Engineer: The target is a BLUF domain-containing protein from Gammaproteobacteria: MSVGNVRVIYCSTVTSSLKKDNFIELVRASVINNKNLNITGILLFNGRYFFQVLEGDNGVVNKLLDKINGDDRHAEIDILSRRAIDSRLFPKWSMELIDANNDFFKETYGGEFNPYLFTDQQSLECATNAKAWRMRRLQEAS

The starting binder is a nanobody, numbered sequentially along its chain: EVQLVESGGGLVQAGGSLRLSCVASGIIVELNFVAWYRQPPGNERDWVATIWSSWLYYADSVKGRFTVSRDNAKNTLYLQMNSLEPEDTATYYCWDVQEIIWGQGTLVTVSS

Analyst: Every structure and binding outcome discussed here is a computational prediction, not a measurement.

Engineer: Suppose the binder carries N32Y in CDR1. Does it become a poorer binder?

Analyst: No, it is predicted to be a better one. The asparagine lies against target R134, whereas tyrosine reaches target L138, and binder F33 gains contact with target F23. Placing an aromatic ring against leucine may explain the improvement. This mutant becomes the baseline.

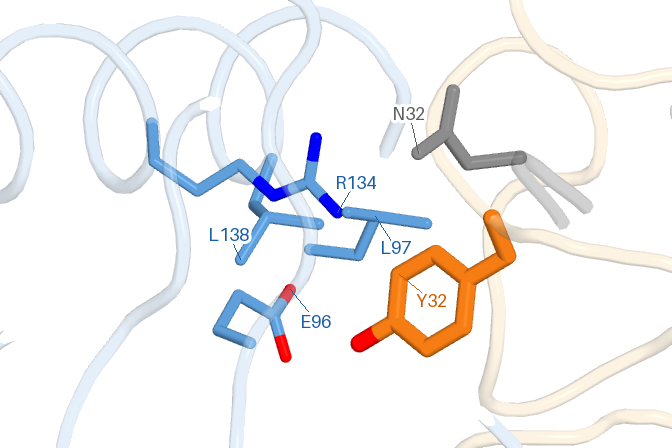
N32Y near target E96, L97, R134 and L138, with the old side chain gray, the new one orange and target residues blue. These views use one predicted model apiece and draw its polar contacts as dashes; the text counts only contacts that most of the models share.

Engineer: Evaluate the effect of W52M/Q98H/I100L, in CDR2 and CDR3, on affinity.

Analyst: Predicted affinity decreases. Binder W52 spans target F23, F45, L97, I98 and D99, while methionine keeps only L97 and I98. The histidine settles against target E96, and the leucine meets target V31 and I32 as isoleucine does. Losing the broad indole ring is the likeliest cause, though it is not isolated. The baseline stays.

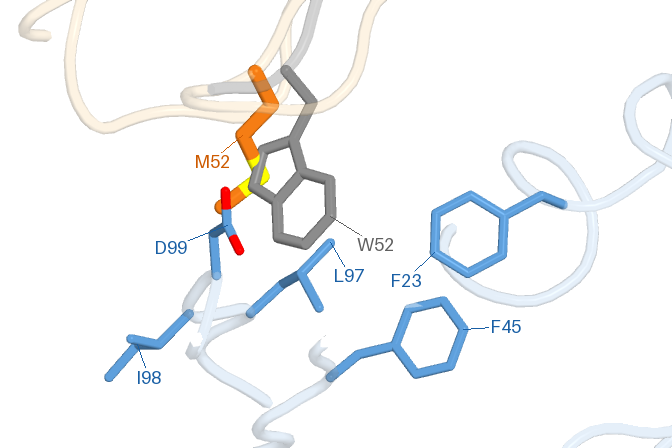
W52M beside target F23, F45, L97, I98 and D99.

Engineer: Does L31Q/F33W/W95L, in CDR1 and CDR3, reduce binding?

Analyst: Yes, predicted binding falls sharply, and no reliable complex emerges. In the baseline, binder L31 rests on target R137, binder F33 on target F23, I24, V27 and L97, and binder W95 on target R28. Making the first polar, the second bulkier and the third smaller could each spoil the fit. None is kept.

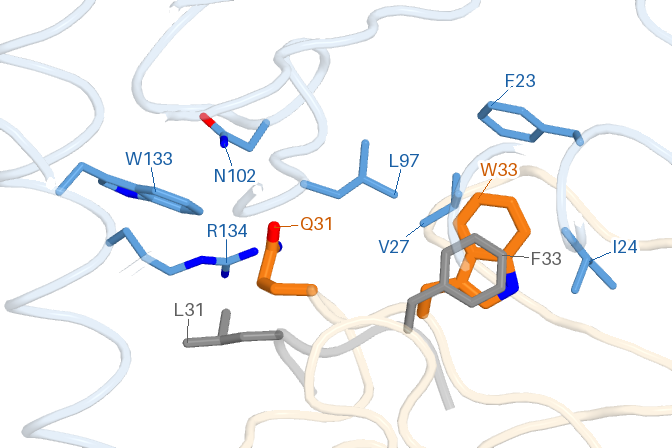
F33W and L31Q with target F23, I24, V27, L97 and R134.

Engineer: Could Y57Q in CDR2 weaken the interaction?

Analyst: Unlikely; it is expected to stay similar. Glutamine preserves the contact with target K20 and adds a hydrogen bond to the backbone of target D21. The backbone of binder L56 also bonds to K20, while binder W55 trades target G47 for F23. The polar gains may simply offset the lost ring, and the baseline keeps tyrosine.

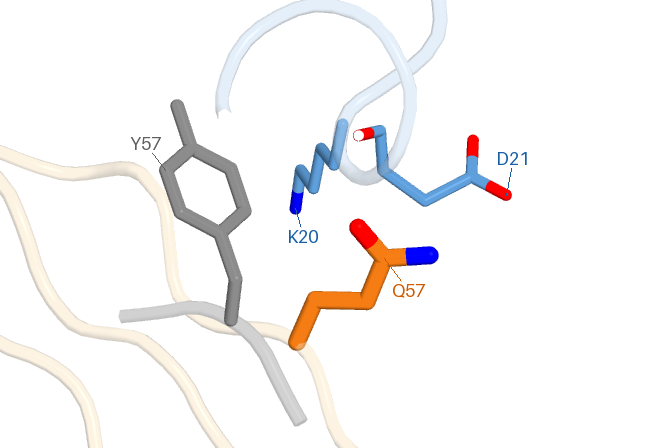
Y57Q next to target K20 and D21.

Engineer: Suppose E30L is present in CDR1. Is this a poorer binder?

Analyst: Yes, a far poorer one in the prediction, with no dependable placement on the target. Binder E30 forms a salt bridge with target R137, which leucine cannot make. That suggests the charge pair helps anchor CDR1 to this helix. Glutamate stays.

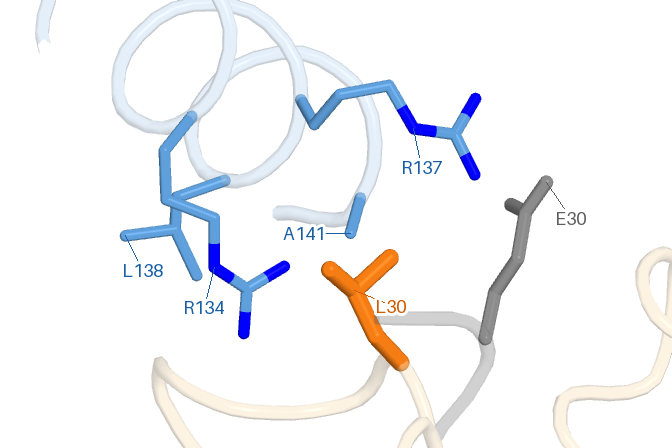
E30L alongside target R134, R137, L138 and A141.

Engineer: What is the effect of Y32N/W55R/Q98R, across all three CDRs, on affinity?

Analyst: Computed affinity drops steeply, and the binding arrangement becomes uncertain. In the baseline, binder Y32 touches target L138, binder W55 covers target F45, N46 and G47, and binder Q98 only grazes target V31, M95 and E96. Two rings disappear, and two arginines arrive at a face already bearing several. Either could hurt, and the mutant is dropped.

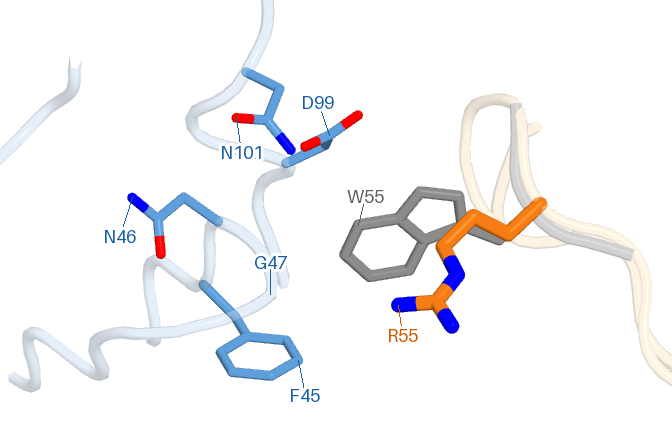
W55R, laid onto the earlier design's pose, near target F45, N46, G47 and D99.

Engineer: Does Y57V reduce binding?

Analyst: No, it increases predicted binding. Tyrosine contacts only target K20, while valine meets K20, D21 and I24. Nearby contacts shuffle: binder W55 replaces binder F33 against target F23, binder W95 gains target I32, and binder W52 loses target I98. A nonpolar side chain may sit more comfortably against this helix. Y57V joins N32Y in the baseline.

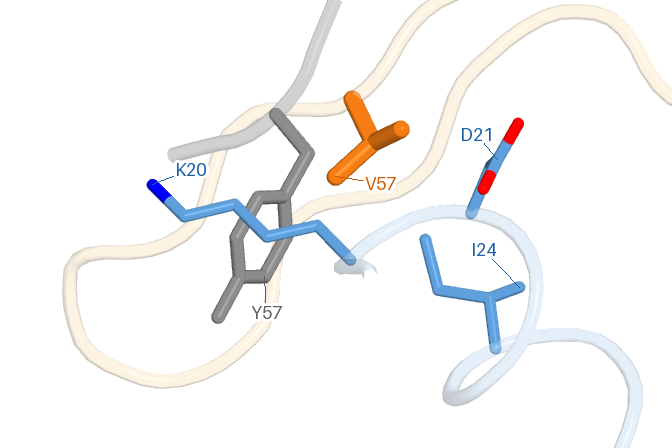
Y57V with target K20, D21 and I24.

Engineer: Could I28V/V57F/V97A, one mutation in each CDR, weaken the interaction?

Analyst: Unlikely; it is predicted to strengthen it greatly. Binder position 28 keeps target L138 and A141. Phenylalanine at 57 retains target K20 and I24 and exchanges D21 for F23, a more hydrophobic partner. Alanine at 97 touches target V31, where valine touches R28. Binder W52 also regains target I98. This mutant alone cannot apportion the credit, and all three mutations enter the baseline.

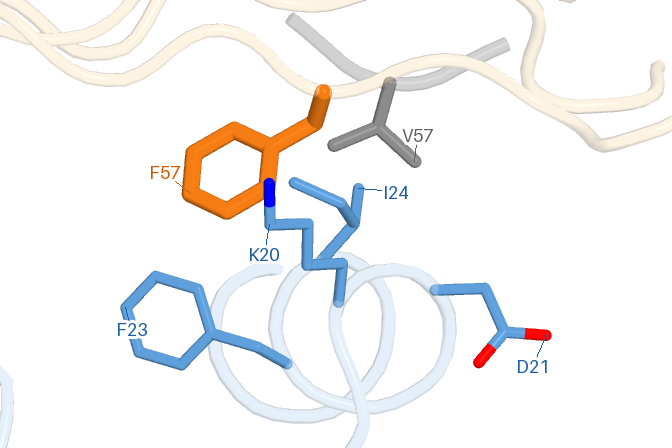
V57F among target K20, D21, F23 and I24.

Engineer: Suppose A97V puts the CDR3 valine back. Does the binder become poorer?

Analyst: Yes, it is modelled as much poorer. Valine presses on target V27 and R28 instead of V31. Binder W95 also loses target V31, and binder W55 loses its hydrogen bond to target D99. The branched side chain probably stops the binder from seating closely. This isolates alanine as important to the baseline, and it stays.

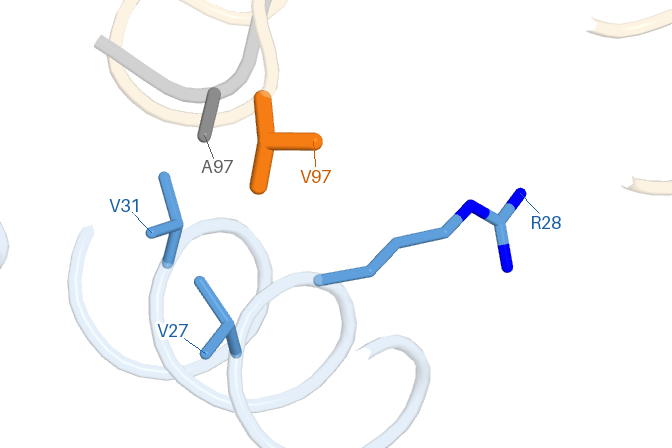
A97V facing target V27, R28 and V31.

Engineer: Evaluate how Y32N/V34M/Y58H, in CDR1 and CDR2, affects affinity.

Analyst: Predicted affinity increases. Binder position 32 gives up target L138 for a hydrogen bond to target R134. Binder H58 bonds through its backbone to target K20, where tyrosine has no lasting contact, and position 34 has none before or after. Framework D60 gains a salt bridge to K20, although binder K63 brings a like charge nearby.

The polar links may outweigh losses such as binder Q98's hydrogen bond to target E96. Since tyrosine is favored at 32 in the starting design, the reversal need not be what helps. All three mutations carry forward.

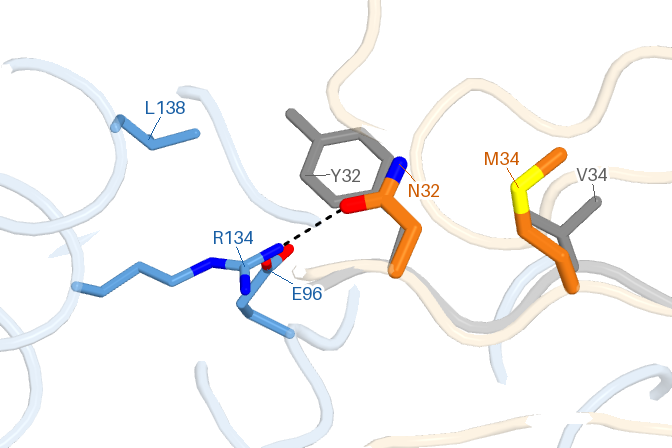
Y32N and V34M with target E96, R134 and L138.

Engineer: Does T50I/A97V/Q98Y, in CDR2 and CDR3, reduce binding?

Analyst: Yes, computed binding is greatly reduced. Binder position 50 still touches target I24. Tyrosine at 98 swaps a hydrogen bond to target R134 for one to the backbone of target L97, and lies against target V31, M95 and E96. Valine again meets target V27 and R28, and binder D60 loses its salt bridge. Given its effect alone, A97V is the leading suspect, but the others may contribute. The baseline stands.

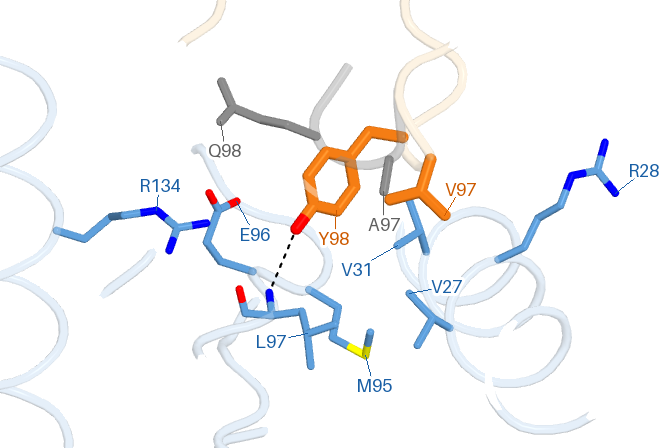
Q98Y and A97V near target V27, R28, V31, E96, L97 and R134.

Engineer: Could F33P in CDR1 weaken the interaction?

Analyst: Yes, it is expected to weaken it severely. Binder F33 bridges target I24 and V27 on a helix and L97 on a strand, while proline reaches only L97. Binder F57 also loses target I24, and framework Y37 loses target R28. Proline probably leaves the hydrophobic patch underfilled and may distort the backbone. Phenylalanine remains.

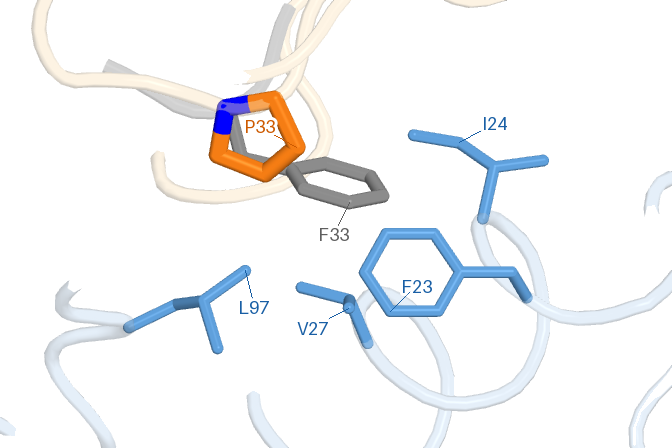
F33P beside target F23, I24, V27 and L97.

Engineer: Suppose A97V is introduced alone into the current baseline. Is the binder poorer?

Analyst: Yes, far poorer by prediction. Alanine only brushes target V31, while valine leans on target R28. Framework Y37 loses that arginine, and the hydrogen bonds from binder W55 to target D99 and binder H58 to target K20 disappear. Alanine is kept, and its value seems to lie in leaving room for other residues to engage.

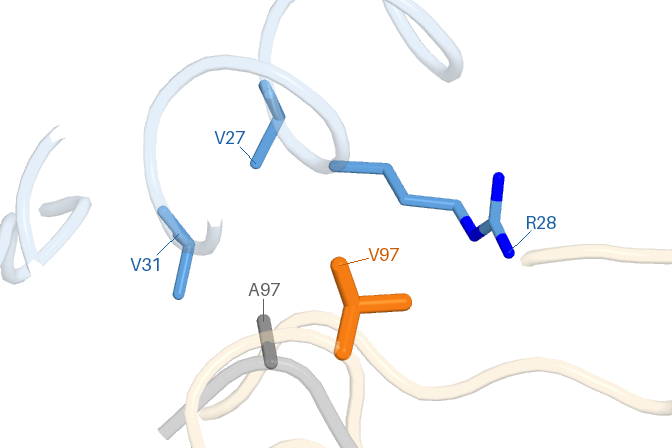
A97V with target V27, R28 and V31.

Engineer: How does N32D/W52K/S53G, in CDR1 and CDR2, affect affinity?

Analyst: Modelled affinity decreases dramatically, leaving no trustworthy structure of the complex. In the baseline, binder N32 hydrogen-bonds to target R134, binder W52 covers target F45, L97, I98 and D99, and binder S53 hydrogen-bonds to D99. Lysine would put charge on a largely nonpolar patch, glycine removes a hydroxyl, and aspartate might repel target E96. These possibilities cannot be separated, and the baseline is unchanged.

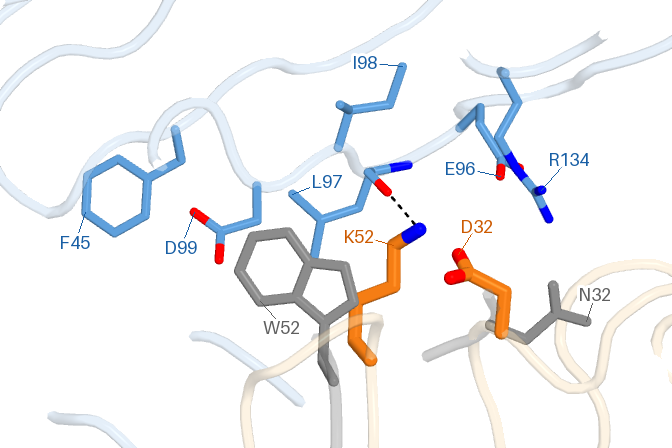
W52K and N32D amid target F45, E96, L97, I98, D99 and R134.

Engineer: Does E30Q reduce binding?

Analyst: Yes, the predicted reduction is large. Glutamine touches target A141 but loses the salt bridge to target R137. Neighboring binder L31 loses its contact with R137 and its backbone hydrogen bond to target R134, and new contacts such as binder V29 on target L138 do not compensate. Glutamine is nearly glutamate's size, so this result and E30L both point to the charge. E30 is retained.

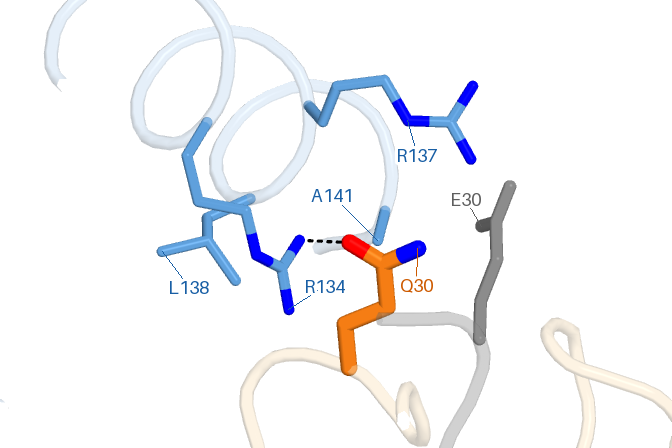
E30Q, with the old binder laid onto the new pose, near target R134, R137, L138 and A141.

Engineer: Could W55Y in CDR2 weaken the interaction?

Analyst: Unlikely; predicted binding stays about the same. Tryptophan rests on target G47 and hydrogen-bonds to target D99, while tyrosine bonds to target N101 instead. Either polar aromatic seems acceptable, which suggests that losing the D99 bond does not by itself explain the cost of A97V. The baseline keeps tryptophan.

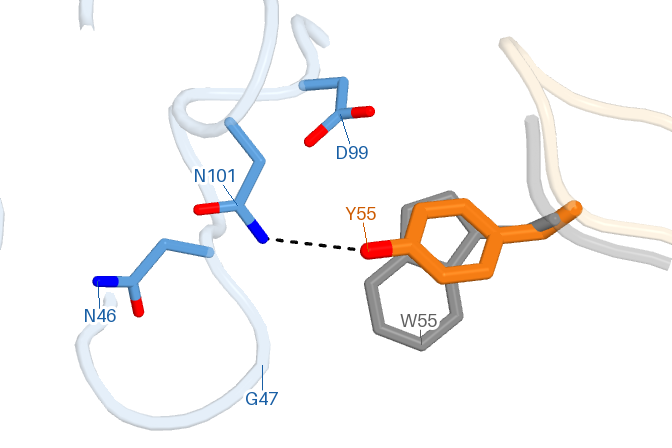
W55Y next to target N46, G47, D99 and N101.

Engineer: Which design is best overall?

Analyst: It is the starting nanobody with I28V/V34M/Y57F/Y58H/V97A, position 32 having returned to asparagine. Its interface is modelled with confidence, and its predicted binding is far better than at the start.

Its sequence is: EVQLVESGGGLVQAGGSLRLSCVASGIVVELNFMAWYRQPPGNERDWVATIWSSWLFHADSVKGRFTVSRDNAKNTLYLQMNSLEPEDTATYYCWDAQEIIWGQGTLVTVSS

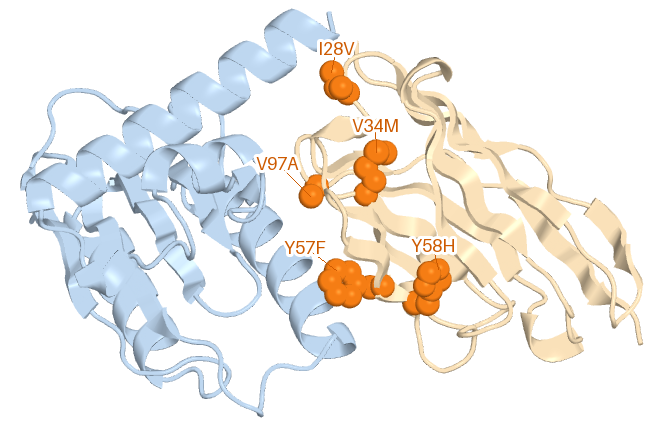
The whole final complex, with the target pale blue, the binder pale orange and side chains that differ from the start as orange spheres.

Engineer: What does this target want from a binder?

Analyst: The predictions favor an aromatic core, with binder F33, W52 and F57 covering target F23, I24, V27, F45, L97 and I98. The evidence is most direct for F33, since W52 and F57 are assessed only alongside other mutations. At 57, nonpolar valine does better than tyrosine, while glutamine merely matches it.

Around that core, they favor a negative charge at binder 30 to pair with target R137, and a small side chain at binder 97, apparently letting binder W95 settle against target R28 and V31. Polar contacts complete the modelled interface: binder N32 and Q98 with target R134, binder S53 with target D99, and binder D60 and the H58 backbone with target K20. Binder 55 accepts tryptophan or tyrosine.

The predictions most clearly disfavor a neutral residue at binder 30, proline at 33 and valine at 97. Less directly, they argue against replacing the binder's W52 ring with a flexible or charged side chain.